Side-chain substitutions in a nanobody designed against a phosphohistidine phosphatase

A phenylalanine on a β-strand is the most distinctive residue of the site considered here, on a phosphohistidine phosphatase from Planctomycetota. Beside it lies a helical face rich in polar side chains. All structures and effects on binding below are computed estimates, presumably reasonable but never measured.

Target sequence: MDQEGHSSMSKQLLILRHAKSDHGDRTLSDHDRPLNARGREAAGTMGQFMKKQGLEPDLALCSSAVRTTETLSLLAQAGGMHPKTEFQDLLYLASATAMLELISTRAQREEQVLLVGHNPGSEDLLHVLGLGMHEMPTCTLAQVELEIDDWVLATGSVQARLLNLWLVKSLPEI

Starting nanobody: QVQLQESGGGLVQAGGSLRLSCAASGSISSILAAGWYRQAPGKQREFVAISIFGTTSYAGSVKGRFTISRDNAKNTVYLQMNSLEPEDTAVYYCNVITIDGTYWGQGTQVTVSA

In silico complex, binder last:
Amino acid sequence: MDQEGHSSMSKQLLILRHAKSDHGDRTLSDHDRPLNARGREAAGTMGQFMKKQGLEPDLALCSSAVRTTETLSLLAQAGGMHPKTEFQDLLYLASATAMLELISTRAQREEQVLLVGHNPGSEDLLHVLGLGMHEMPTCTLAQVELEIDDWVLATGSVQARLLNLWLVKSLPEI
Amino acid sequence: QVQLQESGGGLVQAGGSLRLSCAASGSISSILAAGWYRQAPGKQREFVAISIFGTTSYAGSVKGRFTISRDNAKNTVYLQMNSLEPEDTAVYYCNVITIDGTYWGQGTQVTVSA
Repeated sequence: MDQEGHSSMSKQLLILRHAKSDHGDRTLSDHDRPLNARGREAAGTMGQFMKKQGLEPDLALCSSAVRTTETLSLLAQAGGMHPKTEFQDLLYLASATAMLELISTRAQREEQVLLVGHNPGSEDLLHVLGLGMHEMPTCTLAQVELEIDDWVLATGSVQARLLNLWLVKSLPEI
Repeated sequence: QVQLQESGGGLVQAGGSLRLSCAASGSISSILAAGWYRQAPGKQREFVAISIFGTTSYAGSVKGRFTISRDNAKNTVYLQMNSLEPEDTAVYYCNVITIDGTYWGQGTQVTVSA
């Protein structure tokens, strides 16, 4: 395997915690809470940032909650992205283990997979992958490299590196 | 400023079909995603189907039986429901996400009798 554009033993996992939600409408269940205005702006900002970084996921796996769906929709619009997208009730408030299992069964030939989910599962996923304990405020994007050549291997003992952790409020100027 | 009007619900026998419609009106900016959710009595609202980025996604329980589609010229989202079972009985809600916000319809009752 040469180094020119070929990391035959690696895949990239992008982990995004949904943007800030609105708690003002008490008639809504947690599942149905939308983003607030600052959250919508943050999702757009992160999408533009991802475009500037050249981060264009091949597949998005998204929790079916309104706030995760809205985060993905606004981020993709702002970044000009059109990933293949799957929405999963199983990702709603999912554990790190559930996230990895879903990734291993749903991702196939994609090189870069975006997971849009919730805490503590998003933070726990970094810990489970051996990357340490990191806080992920709303709309935080983690870029993880997994030393695997097939997503079915994403469960269990995998070698991973945290390439970047971007908090939306601390992004480099774009 | 988006108003959603659902229609097409009703009573149907098991094995039957219904087509739900959701018409969006008002100050309609870019529609980023449109979908259907449902809520049975005593249960949480659950995902059914969504259309986003020119693709579709379905809950496992309805895949192969339900089809979501959009008519962008009419700002309308459809849910074709085939091979209905009593477990599909629920209030079905349309959801639309625009650049400006997220909107829900009032819901339409679907009742599938044995």

Numbering is sequential along each chain and follows no antibody scheme. Every substitution is in the binder, and each mutant is made from, and compared with, the best design so far.

1. Following Thr102Tyr, predicted affinity decreases. In CDR3, the threonine rests against target Val66 and hydrogen-bonds to Glu70. Tyrosine touches target Pro34 and Glu70 but gives up both the bond and the Val66 contact, which suggests that the ring is too large to sit as closely. Threonine stays.

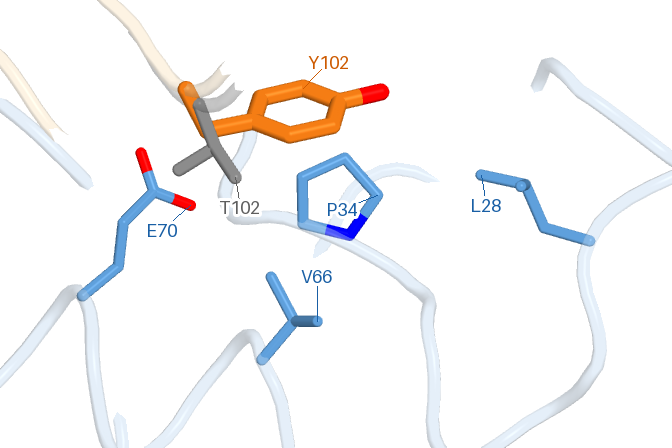
Binder Thr102Tyr (old side chain gray, new orange) is shown with target Leu28, Pro34, Val66 and Glu70 (blue). Here and below, any dashes link polar atoms that lie close in one sampled model; the discussion ignores those that don't recur across predictions.

2. With Ile97Gln, the binder is predicted to bind more tightly. This CDR3 isoleucine lies against target Thr69 and Glu70. Glutamine keeps both contacts and adds hydrogen bonds to target Thr69 and Ser73, hydroxyl groups that plausibly suit its amide. Binder Thr102 gains a backbone bond to target Glu70, while binder Ser57 loses its bond to the backbone of target Phe87. The substitution is carried forward.

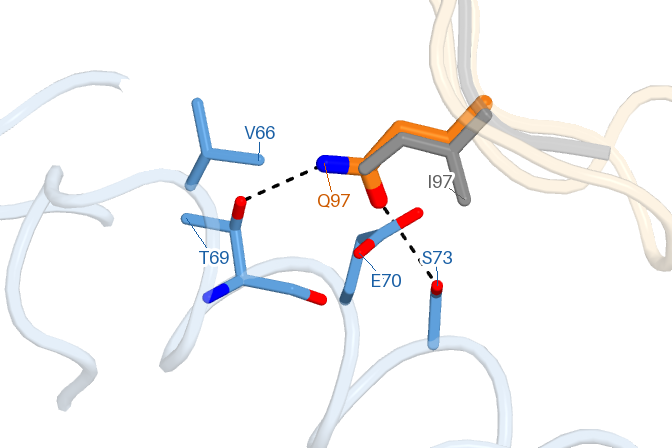
Ile97Gln is shown with target Val66, Thr69, Glu70 and Ser73.

3. In the event of Leu32Phe, predicted affinity falls sharply. The CDR1 leucine lies across target Ser73, Leu74 and Gln77. With phenylalanine the complex cannot be modelled reliably, so a poor fit of the rigid ring against this helix is only a conjecture. Leucine stays.

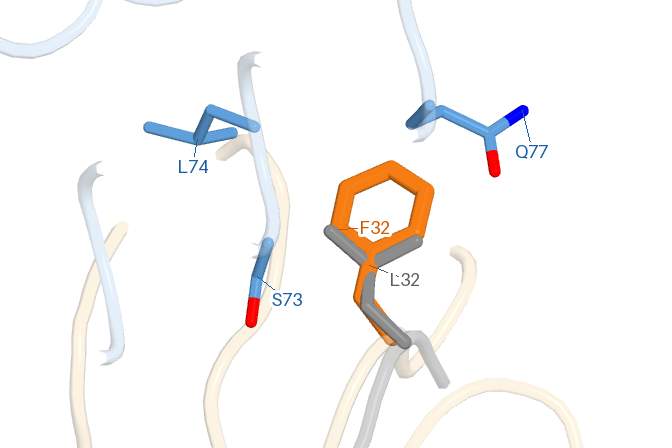
Leu32Phe is shown with target Ser73, Leu74 and Gln77.

4. Once Thr55Ile is in the sequence, affinity is expected to be lower. This CDR2 position is peripheral: threonine grazes target Thr85, and isoleucine grazes Pro83 and Lys84. Elsewhere a few packing contacts shift, and binder Thr98 and Ile99 lose their backbone hydrogen bonds to target Arg40. These distant losses may outweigh the gains, although their link to the substitution is unclear. The mutant is set aside.

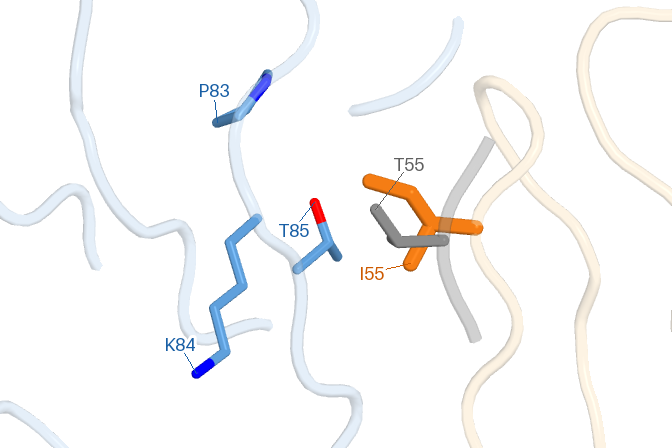
Thr55Ile is shown with target Pro83, Lys84 and Thr85.

5. Judged against the best design so far, the Gln97Leu mutant has a much looser predicted hold. Leucine cannot form glutamine's hydrogen bonds to target Thr69 and Ser73, and it touches only Glu70. Binder Leu32, Ile52 and Thr102 also lose interactions. Since the original isoleucine reaches Thr69 as well, leucine's shape probably matters alongside its lack of polarity. Glutamine is retained.

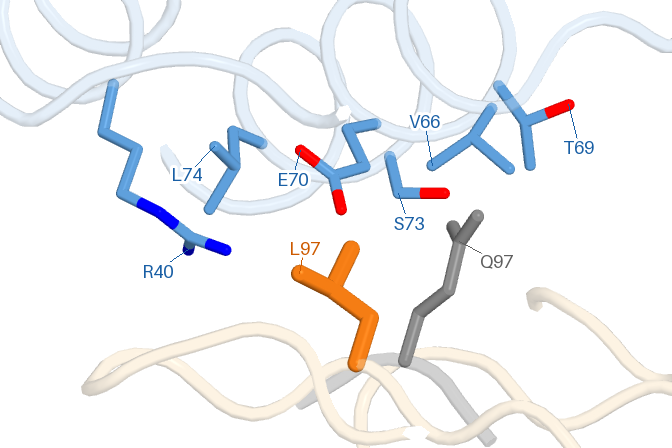
Gln97Leu is shown with target Arg40, Val66, Thr69, Glu70, Ser73 and Leu74.

6. Predicted affinity following Gly101Tyr decreases greatly. Like the CDR3 glycine it replaces, tyrosine only brushes target Arg40 and Glu70. Binder Ile52 gains contact with target Ser73, but backbone hydrogen bonds disappear between binder Thr102 and target Glu70 and between binder Phe47 and target Asp89. The loop may need glycine's conformational freedom, and glycine stays.

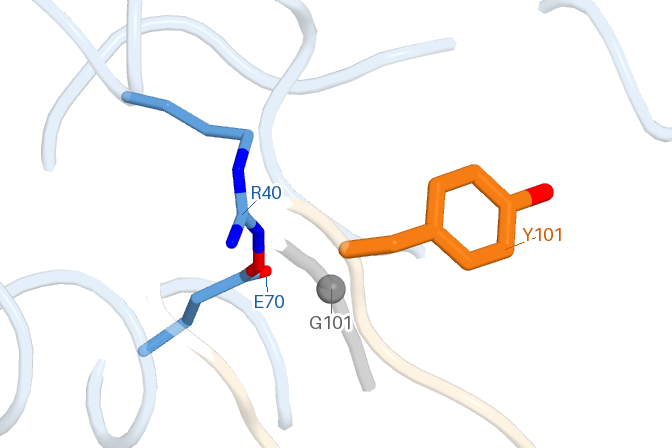
Gly101Tyr is shown with target Arg40 and Glu70.

7. Following Ala33Leu, the binder should, by prediction, bind more tightly. This CDR1 alanine makes no consistent contact, whereas leucine reaches target Thr69, Ser73 and Phe87, apparently filling a space between helix and strand. Binder Ser57 recovers its bond to the Phe87 backbone, and binder Gln97 gains one to the Glu70 backbone. The mutant is carried forward despite some losses, including the backbone bond from binder Thr102 to target Glu70.

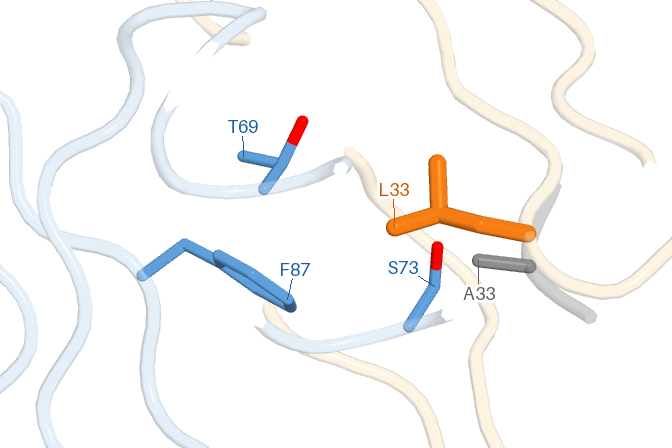
Ala33Leu is shown with target Thr69, Ser73 and Phe87.

8. In the event of Leu33Ile, affinity is predicted to decrease. Isoleucine still meets target Thr69 and Ser73 but misses Phe87, and binder Thr102 loses contact with target Pro34. Because the two side chains are isomers, the likely cause is shape: branching nearer the backbone leaves less bulk at the tip to meet the aromatic ring. Leucine is retained.

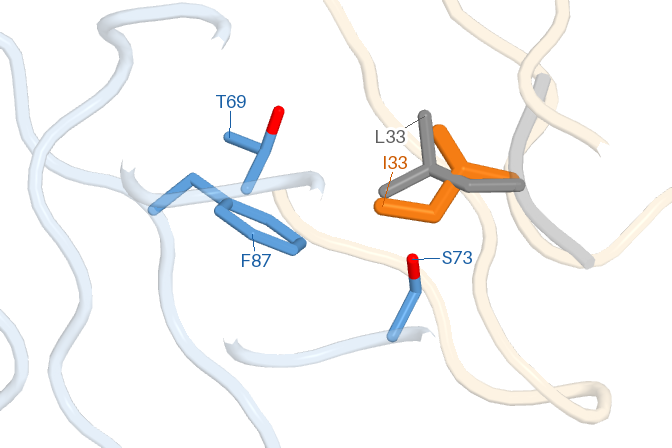
Leu33Ile is shown with target Thr69, Ser73 and Phe87.

9. Once Thr102Ala is introduced, computed affinity is higher. Threonine touches target Pro34 and Val66 and hydrogen-bonds to Glu70. Alanine gives up these interactions but settles against Glu70 and bonds to it through the backbone, while binder Trp104 gains contact with target Leu28. Together with the tyrosine result, this suggests that a small side chain lets the main chain approach the carboxylate. Alanine is carried forward.

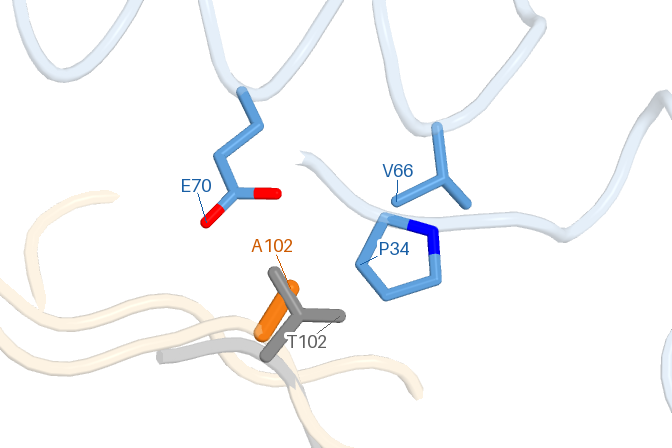
Thr102Ala is shown with target Pro34, Val66 and Glu70.

10. The modelled hold of the Leu32Tyr mutant is looser. Leucine at this stage touches target Ser73 and Gln77, and tyrosine keeps both and adds Leu74, so the contacts do not explain the loss. With phenylalanine also disfavored, the position seems to prefer an aliphatic side chain to a ring. Leucine stays.

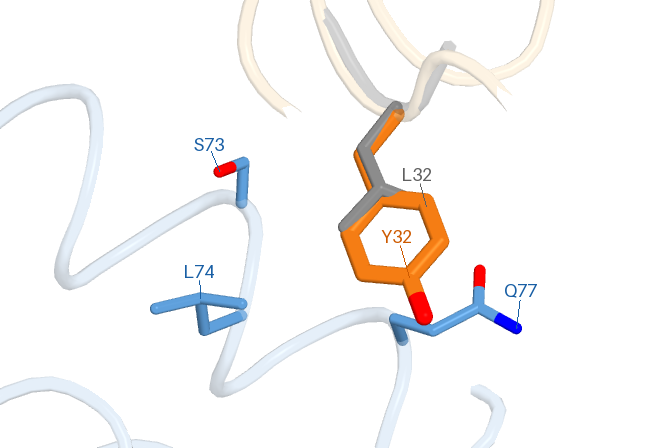
Leu32Tyr is shown with target Ser73, Leu74 and Gln77.

11. Following Ile50Leu, predicted affinity is roughly maintained. Either side chain at this CDR2 position lies against target Phe87, so this contact appears less sensitive to branching than the one made by binder residue 33. With no clear gain, isoleucine is retained.

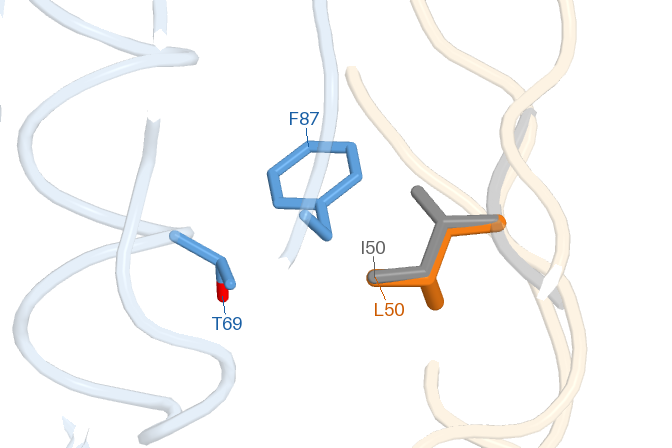
Ile50Leu is shown with target Thr69 and Phe87.

12. With Gln97Ile, the binder is expected to bind about as tightly as the best design so far. The restored isoleucine rests against target Thr69 and Glu70 without glutamine's hydrogen bonds, and binder Leu33 and Ala102 also lose interactions with that helix. The contacts do not explain why this costs so little. Glutamine stays, but its earlier advantage may depend on the surrounding sequence, which now includes Leu33 and Ala102.

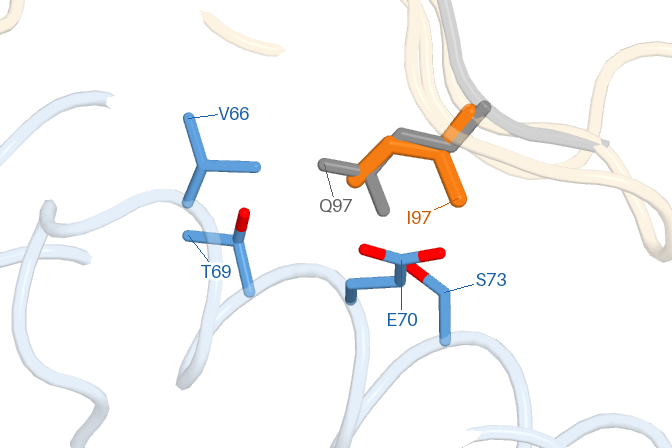
Gln97Ile is shown with target Val66, Thr69, Glu70 and Ser73.

13. In the event of Gly101Ile, affinity is predicted to drop. Isoleucine, like glycine, makes only glancing contact with target Arg40 and Glu70, while binder Ala102 loses both its backbone bond and its packing with Glu70. As with tyrosine, the added side chain seems to displace its neighbor without contributing much itself. The mutant is set aside.

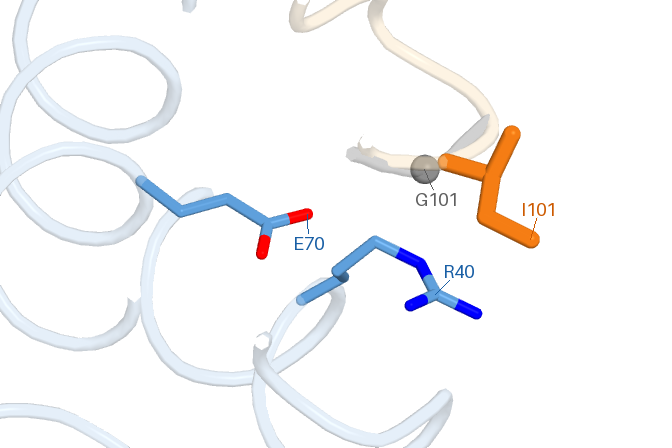
Gly101Ile is shown with target Arg40 and Glu70.

14. Once Gly101Pro is in place, expected affinity is lower. Proline makes fuller contact with target Arg40 than glycine does, but binder Asp100 loses its backbone bond to that arginine, and binder Ala102 no longer rests against target Glu70. Its ring restricts the main chain, which again suggests that the loop relies on glycine. The substitution is not kept.

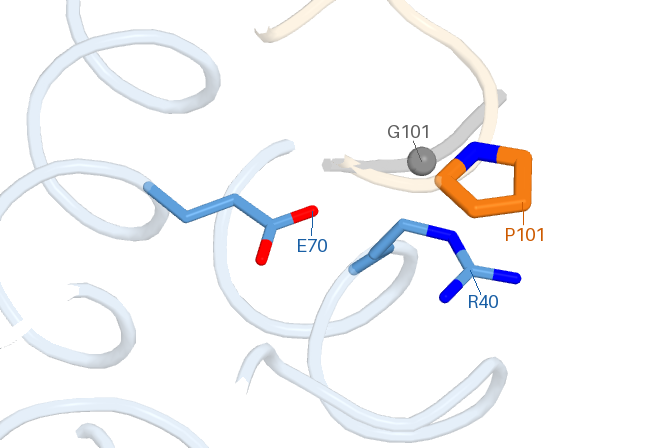
Gly101Pro is shown with target Arg40 and Glu70.

15. The Thr98Gln mutant's predicted hold is neither appreciably firmer nor looser. Both side chains at this CDR3 position only skim target Leu74, which probably explains the tolerance. Binder Ala102 loses its packing with target Glu70 at no evident cost. Threonine stays.

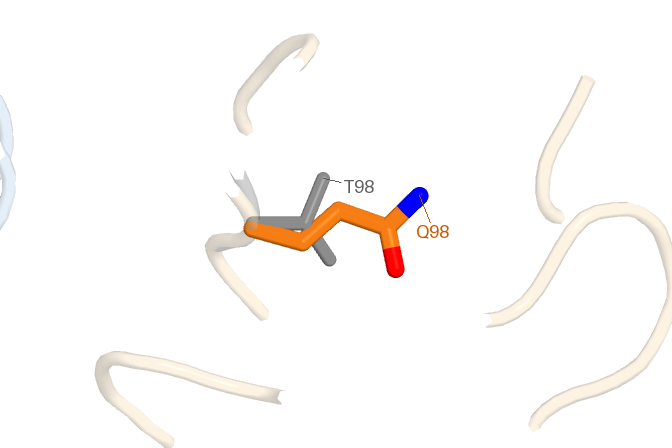
Thr98Gln is shown with no target residue close enough to be drawn.

16. Computed affinity following Leu33Tyr decreases. Tyrosine keeps leucine's contacts with target Thr69 and Phe87 but not Ser73. Although binder Phe47 gains contact with target Asp89, binder Leu32 also parts from Ser73, and binder Ser57 loses its bond and packing with Phe87. The ring is probably too bulky for the space that leucine fills, and leucine is retained.

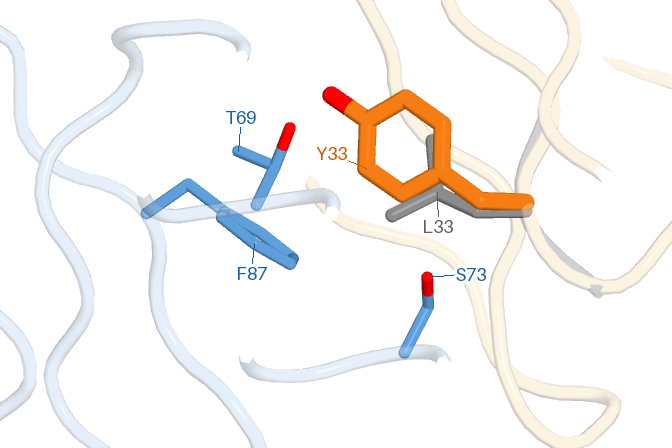
Leu33Tyr is shown with target Thr69, Ser73 and Phe87.

17. Following Gln97Lys, the binder is predicted to bind far less tightly. Lysine lies along target Val66, Thr69 and Glu70 and still hydrogen-bonds to Thr69, but it lacks glutamine's bonds to Ser73 and the Glu70 backbone, and it forms no salt bridge with Glu70. Binder Ala102 loses its grip on Glu70, and binder Trp104 leaves target Leu28. A long, charged side chain may be hard to accommodate here, so glutamine stays.

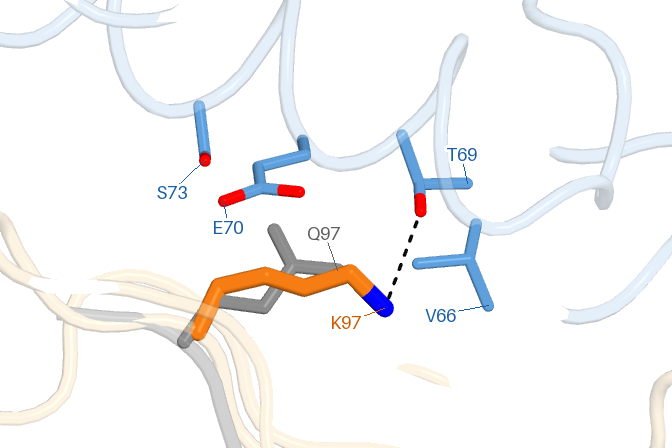
Gln97Lys is shown with target Val66, Thr69, Glu70 and Ser73.

The best design overall is Ala33Leu/Ile97Gln/Thr102Ala. Its interface is modelled with confidence, and its predicted binding is far better than that of the starting nanobody.

Final nanobody: QVQLQESGGGLVQAGGSLRLSCAASGSISSILLAGWYRQAPGKQREFVAISIFGTTSYAGSVKGRFTISRDNAKNTVYLQMNSLEPEDTAVYYCNVQTIDGAYWGQGTQVTVSA

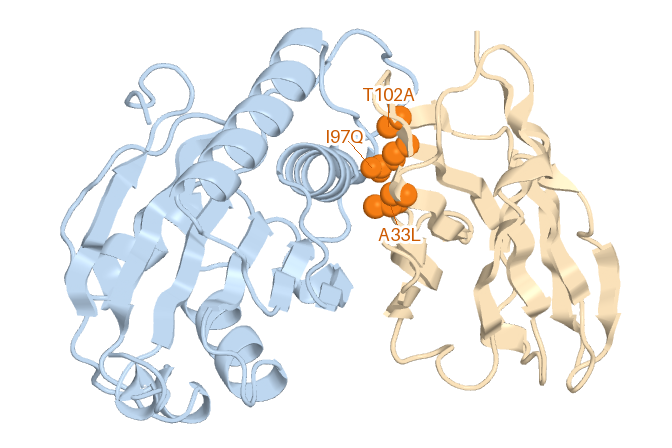
The final complex is shown with the target in pale blue, the binder in pale orange, and the Ala33Leu/Ile97Gln/Thr102Ala side chains as orange spheres.

The predictions favor a binder that surrounds target Phe87 with hydrophobic side chains, here Leu33, Phe47, Ile50 and Ile52. Binder position 33 does best with leucine, which spans helix and strand, whereas position 50 accepts leucine or isoleucine. Along the target helix bearing Thr69, Glu70 and Ser73, they favor glutamine at binder position 97, although isoleucine does about as well in the final background. They also favor leucine at 32, glycine at 101 and a small residue, alanine, at 102, whose backbone bonds to target Glu70. The binder's framework supplies further contacts, untested by substitution: Arg45 forms a salt bridge with target Asp32, Tyr37 bonds to the backbone of target Ser64, and Trp104 lies against target Leu28, Asp32 and Val66.

On the same predictions, the binder should avoid aromatic rings at 32, 33 and 102, isoleucine at 33 and 55, leucine or lysine at 97, and bulky or rigid replacements for Gly101.